User: The target is aminoacyl-tRNA hydrolase from Menderavirus.

Target sequence: MKLYTIINSRQPGMLGGVQAGHAIAEMTFHYAQNDWVKDFFMFGQGPFVFLKGPNTHEKMQELFLQIADLIEPLEIPIHGFFEPDLNNTMTAISFIVPTPQELDVKPIHDLFAILDTFHTAR

Starting antibody Fv, with heavy chain (HC) and light chain (LC) each numbered sequentially: VH: EVQLVQSGAEVKKPGESLKISCKGSGYFSPRFRDAWVRQMPGKGLEWMGMIHPYYGITRYSPSFQGQVTISADKSITTAYLQWSSLKASDTAMYYCARLLYQDGEFYMYWGQGTLVTVSS VL: DIVMTQTPLSSPVTLGQPASISCRSSQSFTGEYDKRHFSWLQQRPGQPPRLLIYKVSNRASGVPDRFSGSGAGTDFTLKISRVEAEDVGVYYCMQTYEGRLTFGGGTKVEIK

Predicted structure:
Amino acid sequence: MKLYTIINSRQPGMLGGVQAGHAIAEMTFHYAQNDWVKDFFMFGQGPFVFLKGPNTHEKMQELFLQIADLIEPLEIPIHGFFEPDLNNTMTAISFIVPTPQELDVKPIHDLFAILDTFHTAR
Amino acid sequence: EVQLVQSGAEVKKPGESLKISCKGSGYFSPRFRDAWVRQMPGKGLEWMGMIHPYYGITRYSPSFQGQVTISADKSITTAYLQWSSLKASDTAMYYCARLLYQDGEFYMYWGQGTLVTVSS
Amino acid sequence: DIVMTQTPLSSPVTLGQPASISCRSSQSFTGEYDKRHFSWLQQRPGQPPRLLIYKVSNRASGVPDRFSGSGAGTDFTLKISRVEAEDVGVYYCMQTYEGRLTFGGGTKVEIK
């Protein structure tokens, strides 16, 4: 399993790290009793992967729905962080997901095809 | 135990605006998807669009894109369907529905419907 | 995109006799993930729709066991083993794939 955070690419460096931190913390707080969250932290913590996402609020929201459509029926939690200081712009999206090798179903393959279009945030 | 309560029936003239509501109990959950569904007199069900009410993110059926606005007010746990300029062809029953995947199950709850009549 | 085709359009049935409603989808529903997207709705006269069957074959809460759903791939069936007066109404198949709702055209069940 991996924890992914997609960061709005207008958030450089340490500011992107803060946005990712908010999204991750809020996701784990809201979904603390979710089996995917518990499994990630209880059975050997997998990697955190930070990706550079789109640079606009609208494109981040579209990406959120695209991913949510794939993983919500699997009860995989997804959380979007809205930054109050940026007029509630969506600055980060976080979710915990099995790899296609761990769960071989089309929606997980489709998800990873989407994720492969983004570069790692450094 | 889950109730979606819609606003009352509306009688309107062409060109008037309208905003109808769908109120759920409790708070919006990040797990909810709320849909708006039209049923024209004597016809089947038509999906108009959907909202993720916790985040306020919308998706529209191509047939209804640009024709209506779907929104939500998180502070009062209410979703809305809105027309800026009604047409006589908008005469129909309008339902809200709430979808939820939880504990390996699928749940769907329906409002009682709002009858909208648009006539000269 | 996804098309749901129901047959028959109307099913007049004698009380106590079985009824069978078919739904064909342009989308294949073969695995457990896909099946989560297929449901049946019941709409009694003058009432809102209600969820009847979910995940192809699971009865929603409060649905009597005379209702059963089956199917795989693109072909699905709703059966009523013994039609009662309260079963009069319109039945819809529905899919929720890709965050969209698609309904079949409906099948009216009525008493002869």

Reply: All structures and outcomes here come from computation, not from laboratory measurement.

User: What happens in round 1, with HC I to V at position 57 and LC Y to P at position 33?

Reply: The design ranks far worse. In the template, the best design so far, HC I57 rests against target Q61, F64 and L65, while LC Y33 covers target P73, L74 and P107 and hydrogen-bonds to the L70 backbone. The variant cannot be placed reliably, plausibly because both side chains shrink.

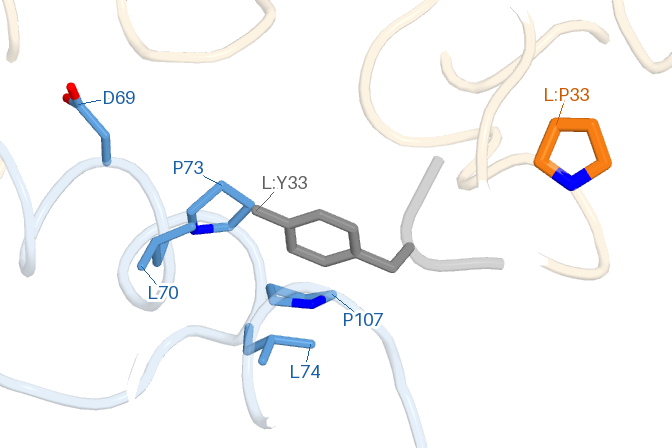
LC Y to P at position 33, overlaid on the template's pose, with the old side chain gray, the new one orange and target L70, P73, L74 and P107 blue. Each close-up shows one of several predicted models, with close polar atoms joined by dashes; a bond that most other predictions lack is treated as absent in the text.

User: Round 2 combines HC R to K at position 33, HC Y to H at position 101 and LC Y to F at position 33.

Reply: This is predicted to diminish binding greatly. HC R33 forms salt bridges with target D69 and E72, but lysine keeps only E72. HC H101 loses the tyrosine's contact with target P73. Lacking a hydroxyl, LC F33 gives up the backbone bond and retains only target L74.

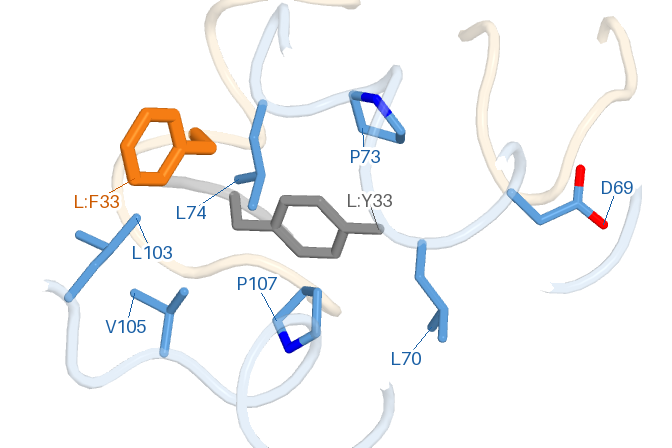
LC Y to F at position 33, with target L70, P73, L74 and P107.

User: What about round 3, with HC P to D at position 30, R to I at position 33 and Y to R at position 54?

Reply: It ranks worse. HC residues 30 and 54 leave target Y31 and H79, respectively, for target H30. Uncharged HC I33 loses both salt bridges, and LC Y33 sheds most of its original contacts. These losses probably outweigh the gains.

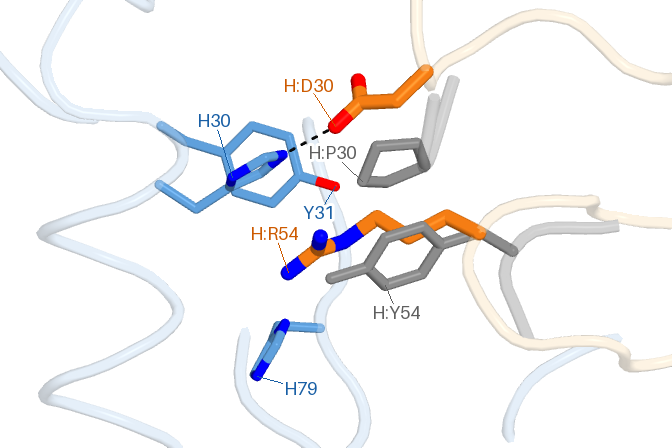
HC P to D at position 30 and Y to R at position 54, with target H30, Y31 and H79.

User: Round 4 tries HC R to K at position 33, Y to E at position 54 and G to I at position 104.

Reply: These mutations are predicted to be very harmful. They alter the salt-bridging arginine, a ring lying against target H79 and a glycine whose backbone bonds to target E75. No dependable complex emerges to show which matters most.

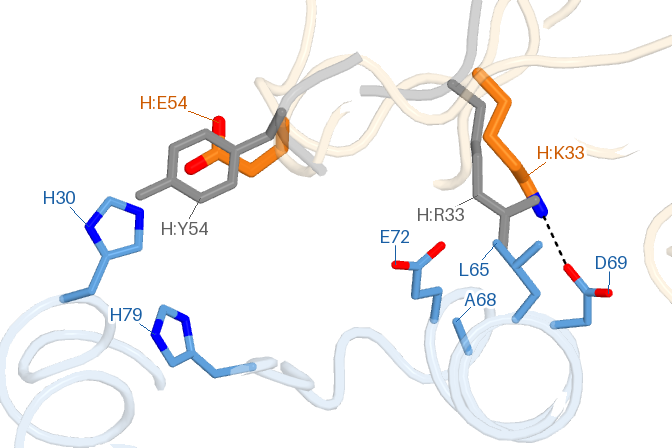
HC R to K at position 33 and Y to E at position 54, with target D69, E72 and H79.

User: And round 5, with HC R to G at position 33, HC R to K at position 59 and LC R to G at position 36?

Reply: It ranks far worse, and its placement is uncertain. In the template, these arginines pair with target D69, E72 and E75 between them. Removing two positive charges probably suits this acidic stretch poorly.

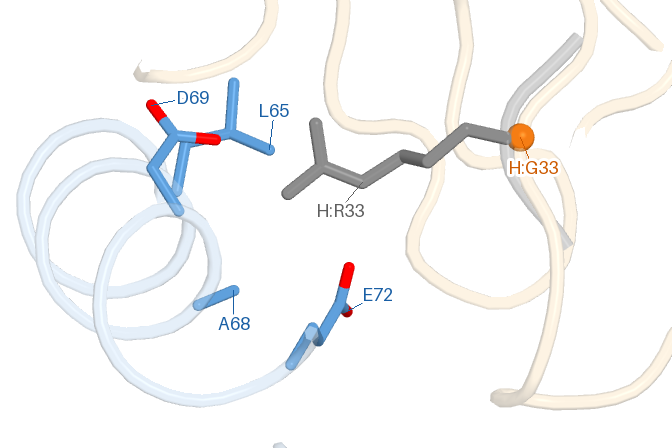
HC R to G at position 33, overlaid on the template's pose, with target D69 and E72.

User: Round 6 makes HC R to N at position 33, Q to R at position 102 and G to Y at position 104.

Reply: Predicted binding diminishes sharply, with no trustworthy geometry. HC Q102 only grazes target E75, so likelier causes are the missing HC R33 salt bridges or a bulky ring where glycine approaches E75.

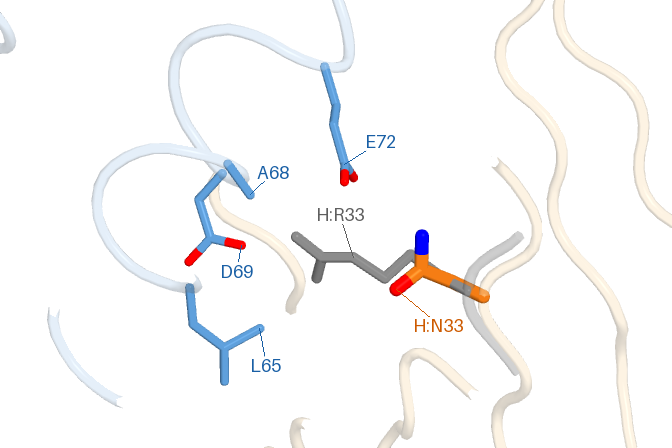
HC R to N at position 33, overlaid on the template's pose, with target D69 and E72.

User: How does round 7 fare, with HC I to V at position 57, Q to L at position 102 and Y to T at position 107?

Reply: It ranks worse. One carbon shorter, HC V57 keeps target Q61 and L65 but loses F64, and LC R36 loses its salt bridge to target E75. The other two positions make little or no contact before or after, so thinner hydrophobic packing is a plausible cause.

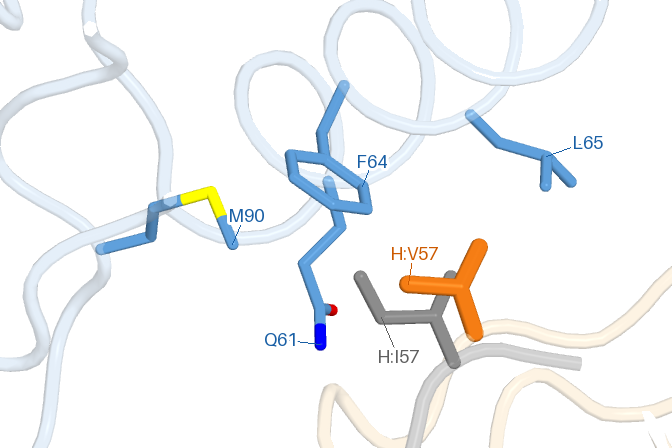
HC I to V at position 57, with target Q61, F64 and L65.

User: Round 8 brings HC P to F at position 30, Y to V at position 101 and G to K at position 104.

Reply: The set is predicted to be very harmful. The original residues meet target Y31, P73 and E75, respectively. The new contacts cannot be modelled reliably, leaving the cause open.

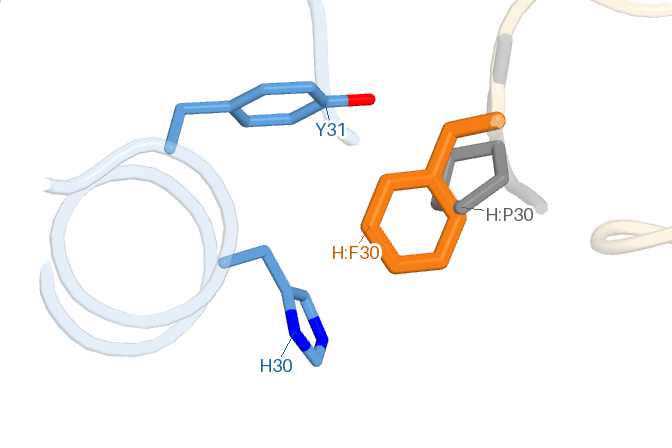
HC P to F at position 30, with target H30 and Y31.

User: What of round 9, with HC P to I at position 30 and I to T at position 57?

Reply: The pair ranks far worse and yields no clear binding mode. Polar threonine may be a poor partner for target F64 and L65, though replacing the proline beside target Y31 could also contribute.

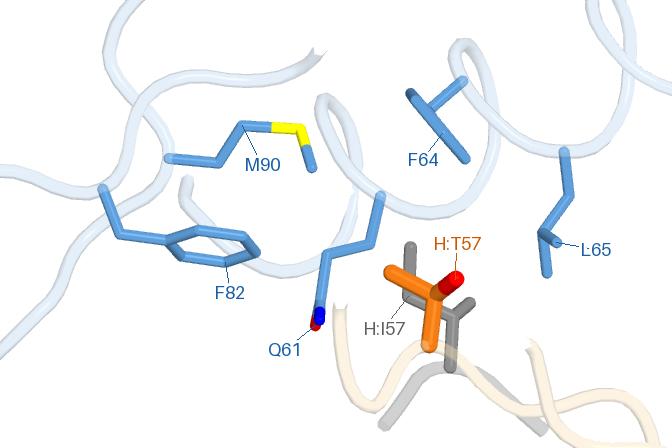
HC I to T at position 57, with target Q61, F64 and L65.

User: Round 10 has HC F to Y at position 28, LC R to L at position 36 and LC H to G at position 37.

Reply: This is predicted to be harmless but no improvement, so the template stays. LC L36 trades a salt bridge to target E75 and a bond to the P73 backbone for nonpolar contact with P73. That may offset LC G37 losing the histidine's contact with the same proline. HC position 28 makes no lasting contact either way.

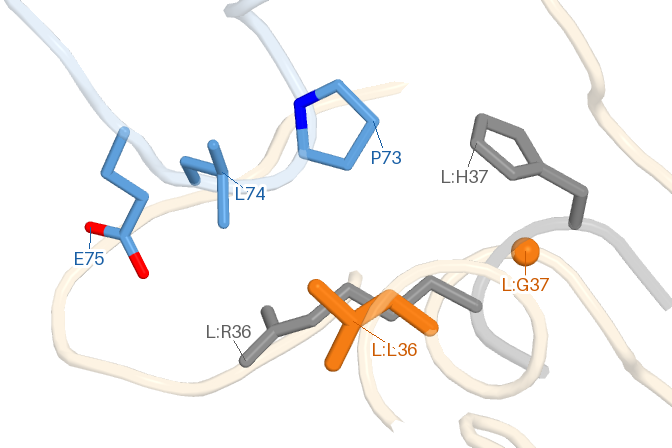
LC R to L at position 36 and H to G at position 37, with target P73, L74 and E75.

User: Round 11 pairs HC Y to H at position 101 with LC R to L at position 36.

Reply: It ranks better and becomes the template. HC H101 keeps the contact with target P73, and LC L36 again exchanges polar bonds for packing there, now with LC H37 intact. LC Y33 gains a bond to the target D69 backbone. Surrounding the proline may help, but neither mutation is tested alone.

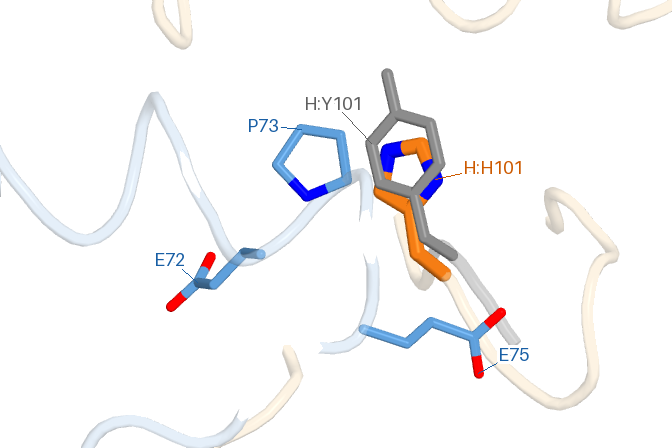
HC Y to H at position 101, with target E72, P73 and E75.

User: What follows in round 12 from HC H to Y at position 52, HC Q to E at position 102 and LC Y to L at position 97?

Reply: They are predicted to boost binding, and all carry forward. HC Y52 swaps the histidine's hydrogen bond to target E72 for packing against F64 and L65, and HC I57 reaches target F82. HC R33 loses its salt bridges, while HC R31 gains one with target E72. The other mutated positions remain peripheral, so fuller hydrophobic coverage is the likely benefit.

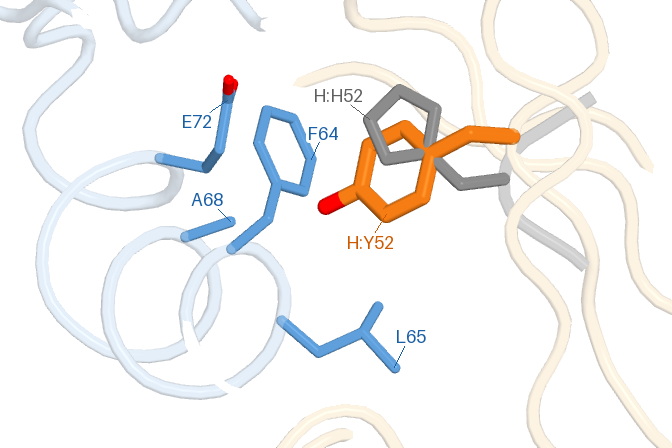
HC H to Y at position 52, with target F64, L65 and E72.

User: Round 13 tries HC P to M at position 30, H to Y at position 101 and D to N at position 103.

Reply: The combination is predicted to be helpful and becomes the template. HC M30 lies against target H30, which proline only brushes, and the restored HC Y101 touches target E72 as well as P73. HC N103 keeps the backbone bond to target E75 without a negative charge, presumably easing repulsion. HC R33 regains both salt bridges as HC R31 loses its own, and HC Y52 hydrogen-bonds to target E72.

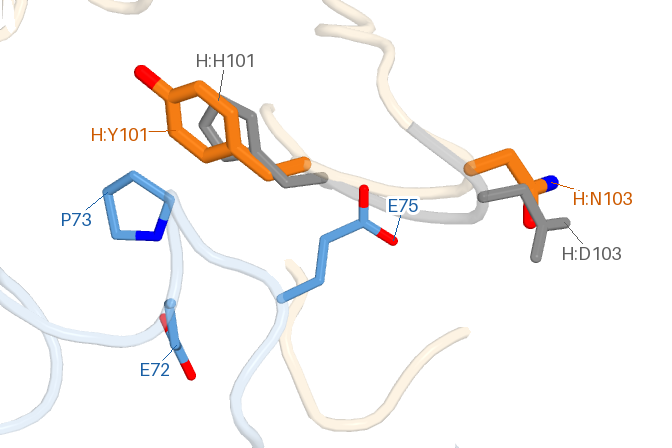
HC H to Y at position 101 and D to N at position 103, with target E72, P73 and E75.

User: And round 14, with HC R to F at position 31, R to A at position 33 and Y to F at position 101?

Reply: It ranks far worse, with no credible docked structure. All three template residues contact target E72, so stripping two positive charges and a hydroxyl probably leaves that acid poorly matched.

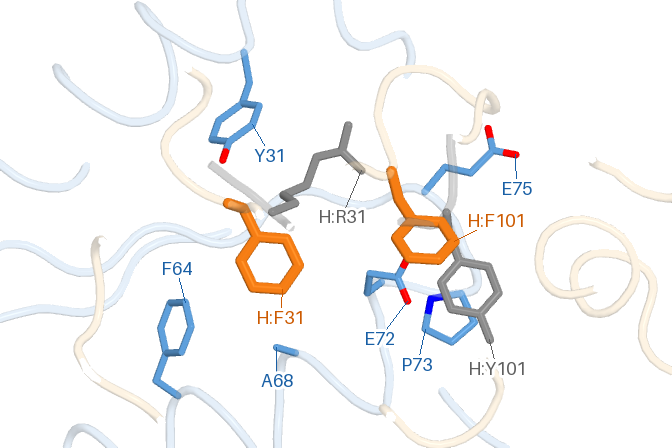
HC R to F at position 31 and Y to F at position 101, with target Y31, E72 and P73.

User: Round 15 makes HC Y to L at position 55, I to L at position 57 and Y to K at position 101.

Reply: Binding is predicted to diminish greatly. In the template, HC Y55 sits against target F64, H79, G80 and F82 and hydrogen-bonds to H79, HC I57 packs alongside, and HC Y101 covers target E72 and P73. The variant's position is unresolved, but losing two aromatic rings is a plausible cause.

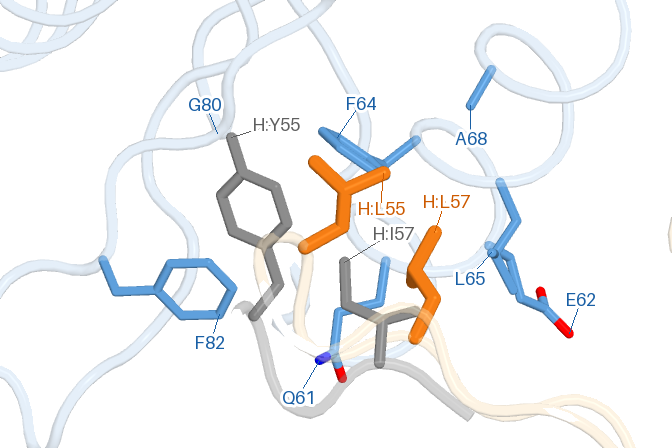
HC Y to L at position 55 and I to L at position 57, overlaid on the template's pose, with target F64, L65, G80 and F82.

User: Which design is best overall, and what does this target want?

Reply: The round 13 design, which ranks far better than the start. Its new residues are HC M30, Y52, E102 and N103, and LC L36 and L97.

Final sequence: VH: EVQLVQSGAEVKKPGESLKISCKGSGYFSMRFRDAWVRQMPGKGLEWMGMIYPYYGITRYSPSFQGQVTISADKSITTAYLQWSSLKASDTAMYYCARLLYENGEFYMYWGQGTLVTVSS VL: DIVMTQTPLSSPVTLGQPASISCRSSQSFTGEYDKLHFSWLQQRPGQPPRLLIYKVSNRASGVPDRFSGSGAGTDFTLKISRVEAEDVGVYYCMQTLEGRLTFGGGTKVEIK

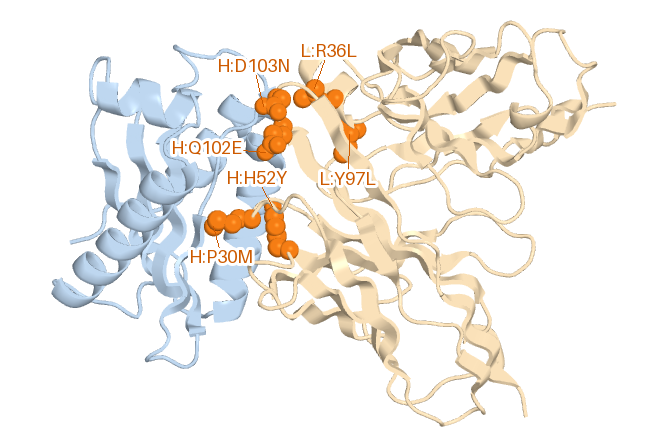
The final complex, with the target pale blue, the binder pale orange and side chains that differ from the start as orange spheres.

The predictions favor large aromatic and aliphatic side chains, HC Y52, Y55 and I57, over the hydrophobic patch of target F64, L65 and F82. They favor HC R33 and R59 facing the acidic helix that bears target D69 and E72. Around target P73, they prefer packing from HC Y101 and LC Y33, L36 and H37, with LC Y33 also bonding to the target backbone. Beside target E75, neutral HC N103 and small HC G104 supply backbone hydrogen bonds.

Every variant that replaces HC R33, HC I57, HC G104 or LC Y33 ranks worse, although always alongside other mutations. The predictions therefore argue against giving up that arginine, trimming the hydrophobic contacts or adding bulk at that glycine.